Scientist: The target is a nitroreductase family deazaflavin-dependent oxidoreductase from Actinomycetota: MPMPKWWGHVNKRVFNPLTMALGKSPVLIHVGRVSGATYRTPLDAHPVDGGYLFILVYGSGSDWVRNVLAAGGARLRVDGREVELAAPRLLGEAEAFRALSEEVTRPPRLLRITEFLRMDLVTA

The starting antibody Fv is: VH: EVQLVESGGGLVQPGGSLRLSCAASGFTVSDYPIHWVRKAPGKGLEWVARINLQQGSTRYADSVKGRFTISADTSKNTAYLQMNSLRAEDTAVYYCSRPLSTSQPALAYWGQGTLVTVSS VL: DIQMTQSPSSLSASVGDRVTITCRASQDIYIYLAWYQEKPGKAPKLLIYSASTLQSGVPSRFSGSRSGTDFTLTISSLQPEDFATYYCQQSKKSPLTFGQGTKVEIK

A model of the two together, with the target as the first chain:
């Protein structure tokens, strides 16, 4: 089934290198589970109570997700600030959508995105 | 630069119709939800409607449901509010607005507003 | 529908005063609370989003906090340009709803 046109717009915004260079979208800063190197991945980060929630468009098998799970966290650059995130865990659709606002743009139900990741803010 | 410019306000009799336009620049209306918010004289802010083209969904306040229709024309980068069966209580300045991002629903960008007066 | 109860409806304060405005949601809205400033003849201006995050370009004298369903906007040292009406708004669930507003008058 072909991807809807709007999905291309979401991907361009989340993963657009120019947007990342200008600091317009959130950027996850994570450590390679094999290399130990620092990687920066532009993505949507949805604020929820006590942390951030991530819609896993490419599933939990993606490198950044596996890196975050292996490291037990990551840093997130958002709104001109860096925050530390911990306690990464996968969520199902029902729990994820209970936490998200109805006004957050969501993937089409036809794409059957079923994996979500939550991380908690490390509070000072 | 993100800009929103409302137009189409004016004087109309009760039971009449009016269509407001929200011309967007600096972003594409298919990429973000577009909202209408109104402020009646001597009253507070009231959310009216939202269109989200990415989700193919619209939402309305109960006070306008069945009378108002929100839509958009991507070729003109413009959202619309069709207002039918207008009542005196619909008299207000109408703003269109866009959230900060697709993941942050707070309304960060606003037009200047357009006045709708419903009077016999 | 989620009701937003804002208080006080108006207040008078002097330049330099600490001003506190509160807003209560009728059910859990998590962090989906924004604060807006409105001046006569002008569109609303976003001050605070996600309950406590300061919008770009907003002076640091503005802050927001949350305790459960109770939300607070604080102006630490009131300035003459802060004469305005302030609204909270929840964006957790449609229909989006605003508080009734708080008019801040400078003595």
């Amino acid at each position: 089934m072909p991807m809807p046109k709007w999905w291309g717009h979401v991907n361009k915004r989340v993963f657009n290198p120019l947007t990342m260079a200008l600091g317009k979208s959130p950027v996850l800063i994570h450590v390679g589970r094999v290399s130990g190197a620092t990687y920066r991945t532009p993505l949507d980060a949805h604020p929820v109570d006590g942390g951030y929630l991530f819609i896993l468009v490419y599933g939990s098998g993606s490198d950044w997700v596996r890196n975050v799970l292996a490291a037990g966290g990551a840093r997130l650059r958002v709104d001109g600030r860096e925050v530390e995130l911990a306690a990464p865990r996968l969520l199902g659709e029902a729990e994820a959508f209970r936490a998200l606002s109805e006004e957050v743009t969501r993937p089409p139900r036809l794409l059957r995105i079923t994996e979500f990741l939550r991380m908690d803010l490390v509070t000072a | 630069e993100v800009q929103l410019v409302e137009s189409g306000g004016g004087l109309v009799q009760p039971g009449g119709s009016l269509r407001l336009s929200c011309a967007a620049s600096g972003f594409t209306v298919s990429d973000y939800p577009i909202h209408w918010v109104r402020k009646a004289p001597g009253k507070g802010l009231e959310w009216v409607a939202r269109i989200n083209l990415q989700q193919g969904s619209t939402r309305y306040a109960d006070s306008v449901k069945g009378r108002f229709t929100i839509s958009a024309d991507t070729s003109k980068n413009t959202a619309y509010l069709q207002m039918n069966s207008l009542r005196a209580e619909d008299t207000a300045v109408y703003y269109c607005s866009r959230p900060l991002s697709t993941s942050q629903p707070a309304l960060a960008y606003w037009g200047q507003g357009t006045l709708v007066t419903v009077s016999s | 529908d989620i009701q937003m109860t804002q208080s006080p409806s108006s207040l008078s304060a002097s330049v330099g005063d600490r001003v506190t405005i509160t807003c209560r949601a009728s059910q859990d809205i998590y962090i989906y609370l924004a604060w807006y400033q409105e001046k006569p003849g002008k569109a609303p201006k976003l001050l605070i989003y996600s309950a406590s995050t300061l919008q770009s370009g907003v002076p640091s004298r503005f802050s927001g906090s949350r305790s459960g369903t109770d939300f607070t906007l604080t102006i630490s040292s009131l300035q003459p340009e802060d004469f305005a009406t302030y609204y909270c708004q929840q964006s957790k669930k449609s229909p989006l709803t605003f508080g009734q507003g708080t008019k801040v008058e400078i003595k």

Where do they meet?

Colleague: With each chain numbered sequentially, light CDR3 follows the target's Arg98 to Glu103 stretch, while light Tyr32 hydrogen-bonds to the backbone of target Pro47 and Ser101. Heavy Arg50 and light Arg66 form salt bridges with target Glu103 and Asp49, respectively. All structures and outcomes here are computed, with no measurements behind them.

Scientist: What about heavy Asp31Tyr with light Ile31Met?

Colleague: The aspartate hydrogen-bonds to target His9, and the isoleucine rests against target Pro47 and Val48. This candidate ranks level with the start, which stays. Methionine keeps the packing, while tyrosine loses the bond, perhaps offset by a new one between heavy Ser103 and target His46.

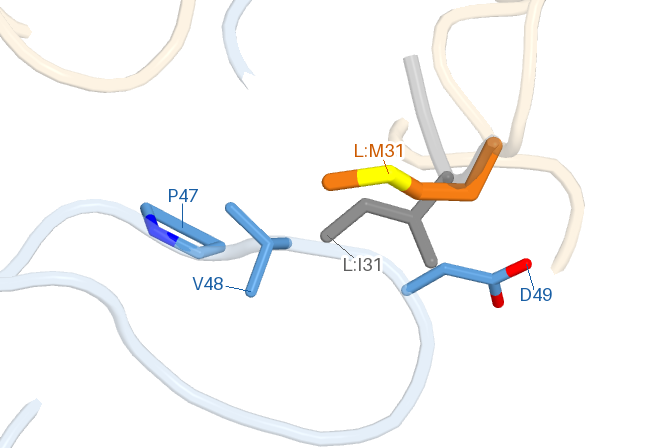
Light Ile31Met is shown by target Pro47, Val48 and Asp49, with the old side chain gray, the new orange and target residues blue. Each close-up shows one of several predicted models, with close polar atoms joined by dashes; the discussion ignores those that don't recur across predictions.

Scientist: And light Ser50Thr with light Ser94Arg?

Colleague: Ser50 grazes target Pro47, and Ser94's backbone bonds to target Glu102. The pair is predicted to be tolerated, but isn't kept. Threonine stays peripheral. Arginine adds a salt bridge to target Glu103, possibly balanced by losses such as light Tyr32's bond to target Pro47.

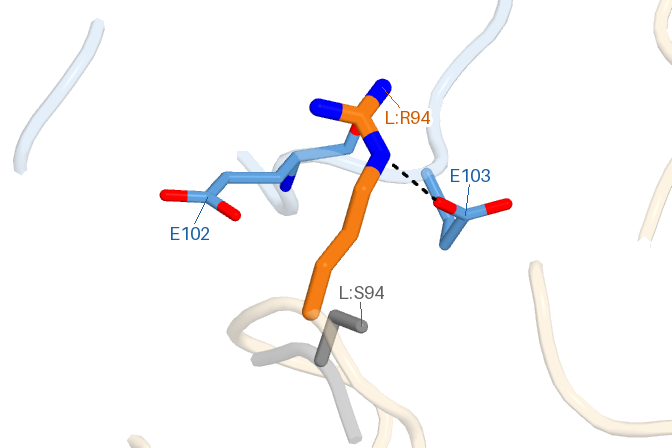
Light Ser94Arg is shown with target Glu102 and Glu103.

Scientist: How do light Ile31Tyr and Tyr32Leu fare?

Colleague: Ile31 touches target Pro47 and Val48; Tyr32 makes its backbone bonds and lies against target Leu100 and Ser101. The candidate ranks lower and is dropped. The new tyrosine bonds to target Pro47, but leucine merely touches Ser101. Losing the ring and hydroxyl at light 32 is a plausible cause, though neither swap is isolated.

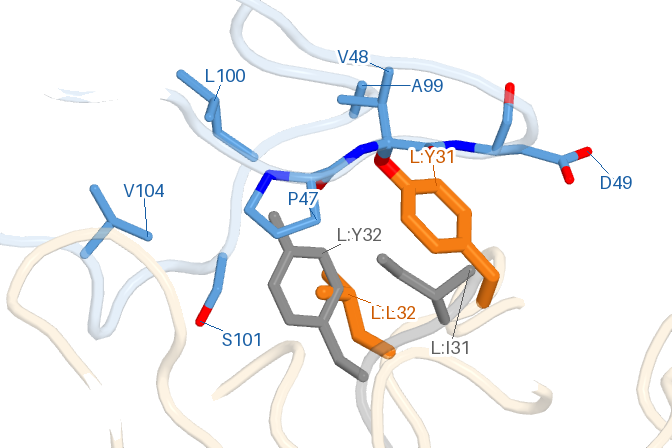
Light Ile31Tyr and Tyr32Leu appear with target Pro47 to Asp49 and Ala99 to Ser101.

Scientist: What of light Ser91Ala with light Lys92Arg?

Colleague: Ser91's backbone bonds to target Ser101, and Lys92 bonds to the backbone of target Arg98, Leu100 and Glu102. The ranking hardly moves, so the start stays. Those bonds all survive, probably because main-chain bonds can outlast a swap and arginine is another positive donor.

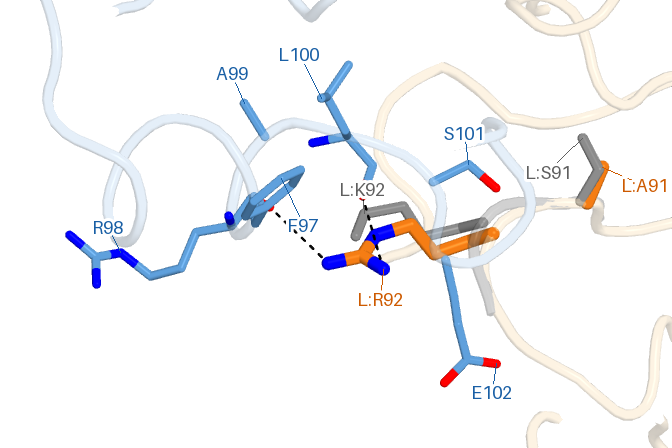
Light Ser91Ala and Lys92Arg are drawn beside target Phe97 to Glu102.

Scientist: And heavy Thr102Val with light Tyr30Ile?

Colleague: The threonine touches target Thr105 and pairs with its backbone; the tyrosine leans on target Asp49. Expected affinity is about the same, and neither swap is kept. Valine loses the packing but retains the backbone bond, and isoleucine still meets Asp49, which may be why little changes.

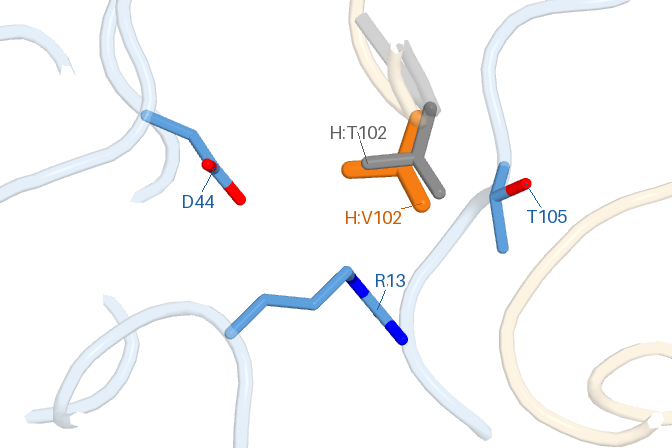
Heavy Thr102Val is shown with target Arg13, Asp44 and Thr105.

Scientist: What does light Lys92Glu do?

Colleague: It replaces the lysine bonded to the backbone of target Arg98, Leu100 and Glu102. The swap is predicted to be severely damaging and is discarded. No reliable bound arrangement emerges. Glutamate's side chain cannot donate hydrogen bonds to carbonyls, and nearby target Glu102 and Glu103 probably repel it.

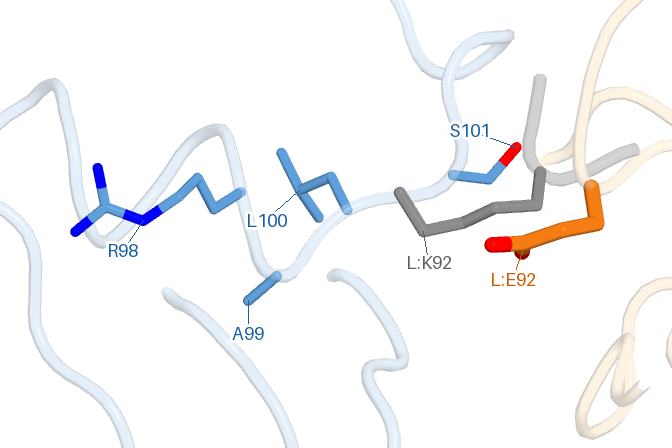
Light Lys92Glu appears with target Arg98 to Ser101.

Scientist: How about heavy Ser103Thr with light Tyr30Ile?

Colleague: The serine contacts target His46, and the tyrosine target Asp49. The calculation is indifferent, so the start remains. Threonine also reaches target Asp44 and Ala45, and isoleucine target Ala99, but light Lys92 loses its bond to target Arg98, perhaps cancelling the gains.

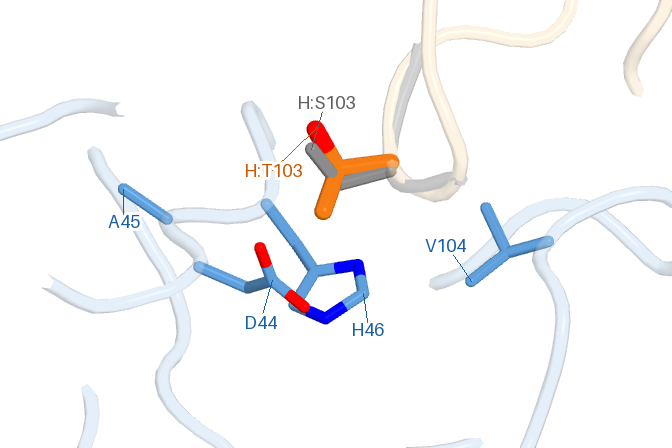
Heavy Ser103Thr is drawn with target Asp44, Ala45, His46 and Val104.

Scientist: And heavy Ser30Arg with light Ser94Lys?

Colleague: Heavy Ser30 has no lasting contact; light Ser94's backbone bonds to target Glu102. This candidate ranks about equal and is set aside. Arginine finds no partner, and lysine keeps the bond while resting on Glu102. Neither charge forms a salt bridge, which may explain the tie.

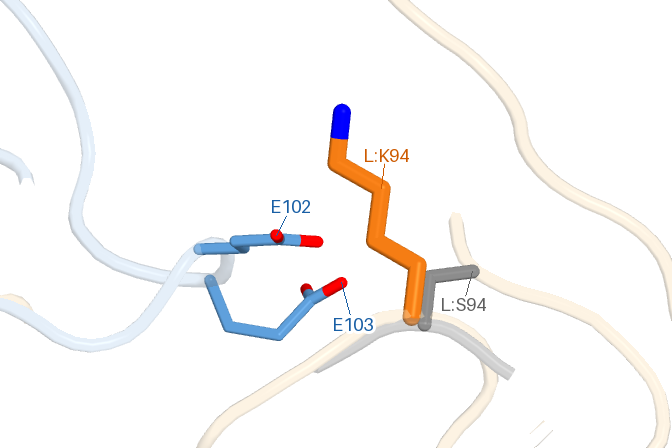
Light Ser94Lys is shown beside target Glu102 and Glu103.

Scientist: What about light Tyr30Asp with light Thr53Ile?

Colleague: Tyr30 lies against target Asp49, while Thr53 brushes target Asp79. The pair is predicted to be tolerated, without replacing the start. Aspartate bonds to Asp49's backbone and isoleucine only skims target Asp79 and Arg81, apparently an even trade.

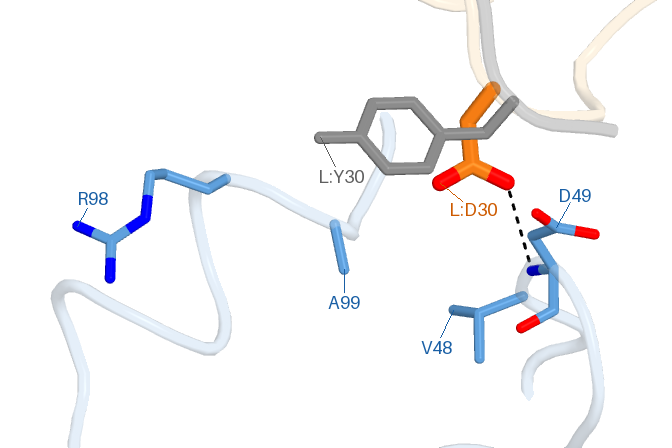
Light Tyr30Asp appears with target Val48, Asp49, Arg98 and Ala99.

Scientist: And heavy Thr102Val with light Tyr30Gly?

Colleague: Again, the old residues touch target Thr105 and Asp49, respectively. This candidate ranks higher and becomes the best design so far. Yet valine only grazes the target and glycine makes no stable contact, so contacts don't explain it. Since valine with isoleucine at light 30 ties with the start, glycine seems to matter, at least alongside valine.

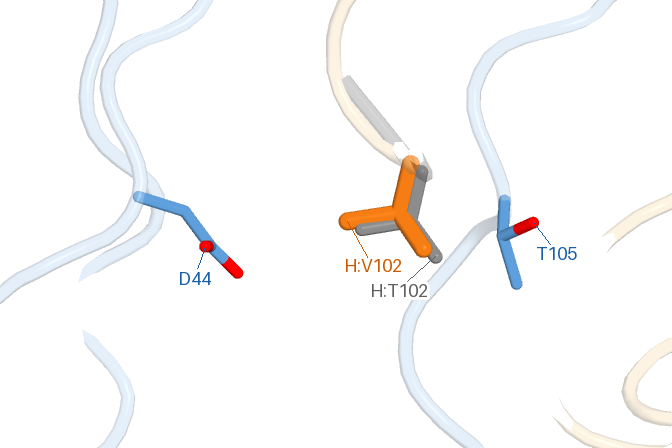
Heavy Thr102Val is drawn with target Asp44 and Thr105.

Scientist: On that design, what does light Lys93Arg do?

Colleague: Lys93 sits against target Glu102. Predicted affinity is essentially unchanged, so lysine stays. Arginine adds a salt bridge to Glu102, but the cost of shedding water may cancel its benefit.

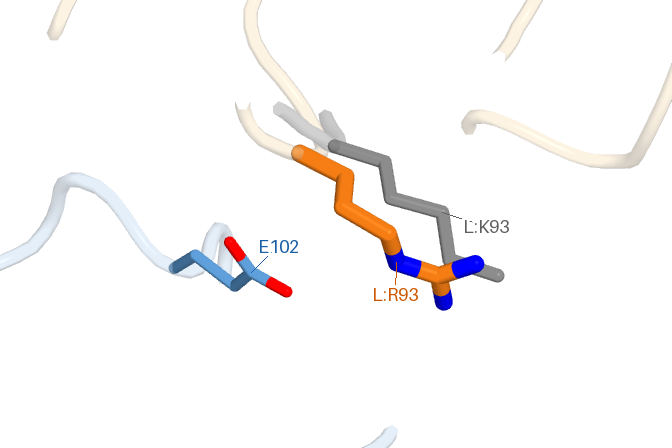
Light Lys93Arg is shown with target Glu102.

Scientist: And heavy Gln55Asp?

Colleague: Gln55, in CDR2, touches target Thr105 and Arg106 and bonds to the latter's backbone. The swap is expected to enhance affinity and is carried forward. Aspartate keeps only the Thr105 contact, while heavy Ser103 gains bonds to target Ala45 and His46, and heavy Gln54 meets target Trp6. A shifted fit may be responsible, or attraction toward Arg106, though no salt bridge appears.

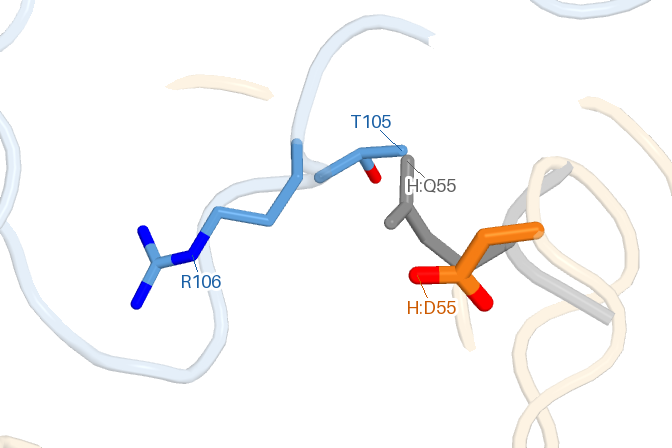
Heavy Gln55Asp appears by target Thr105 and Arg106, with the old binder laid onto the new pose.

Scientist: How do heavy Ser103Thr and light Thr53Leu fare?

Colleague: The serine now bonds to target Ala45 and His46, and light Thr53 skims target Asp79 and Arg81. The pair is favored by the calculation, and both are kept. Heavy Thr103 trades those bonds for packing along target Asp44 to His46, leucine settles against Asp79 and Arg81, and heavy Gln104 bonds to Asp79. Fuller packing probably helps, but neither swap earns the credit alone.

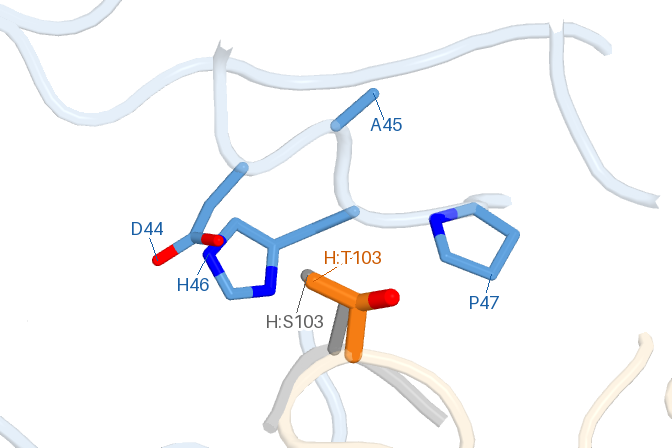
Heavy Ser103Thr is drawn beside target Asp44 to Pro47.

Scientist: What about heavy Gln54Tyr with light Ser91Tyr?

Colleague: The glutamine touches target His9, and the serine's backbone bonds to target Ser101. This candidate ranks alongside the best design so far and isn't adopted. Light Tyr91 keeps that bond. Heavy Tyr54 bonds to target Val10's backbone and touches target Arg13, Thr105 and Pro108; the contacts don't explain why this brings no gain.

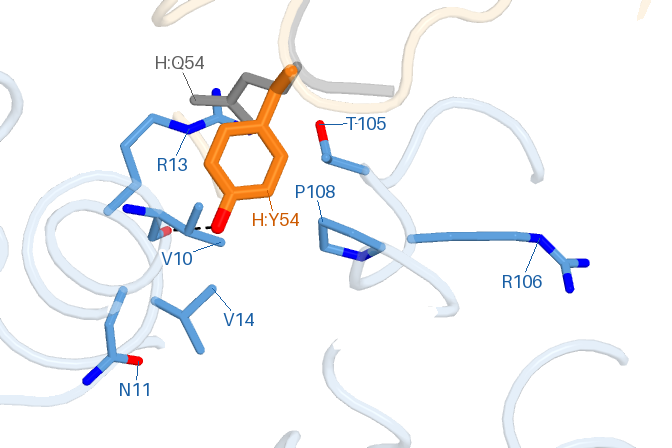
Heavy Gln54Tyr is shown with target residues including Val10, Arg13, Thr105 and Pro108.

Scientist: Which design is best overall?

Colleague: The one carrying heavy Gln55Asp, Thr102Val and Ser103Thr with light Tyr30Gly and Thr53Leu. It ranks far higher than the start, with a confidently predicted interface: VH: EVQLVESGGGLVQPGGSLRLSCAASGFTVSDYPIHWVRKAPGKGLEWVARINLQDGSTRYADSVKGRFTISADTSKNTAYLQMNSLRAEDTAVYYCSRPLSVTQPALAYWGQGTLVTVSS VL: DIQMTQSPSSLSASVGDRVTITCRASQDIGIYLAWYQEKPGKAPKLLIYSASLLQSGVPSRFSGSRSGTDFTLTISSLQPEDFATYYCQQSKKSPLTFGQGTKVEIK

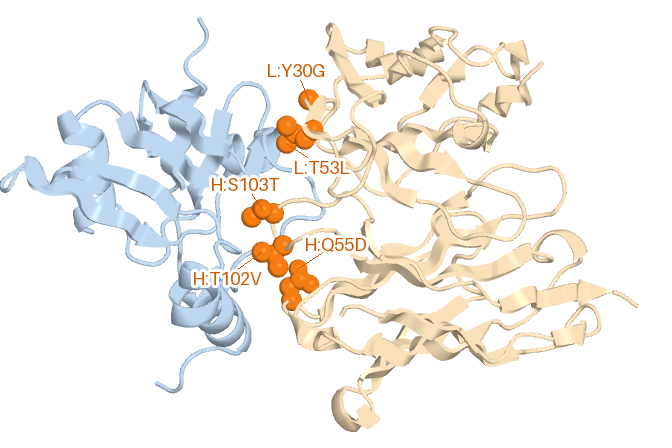
The final complex shows the target in pale blue, the binder in pale orange and the changed side chains as orange spheres.

Scientist: So what does this target want?

Colleague: The predictions favor hydrogen-bond donors facing its backbone: lysine or arginine at light 92, and probably tyrosine at light 32. The best design also keeps heavy Arg50 and light Arg66 against target Glu103 and Asp49, though neither is varied. Around that core, the predictions favor aspartate at heavy 55, glycine at light 30 paired with valine at heavy 102, and modestly larger packing residues, threonine at heavy 103 paired with leucine at light 53. They argue against an acid at light 92, and suggest that extra salt bridges or aromatic bulk alone offer little.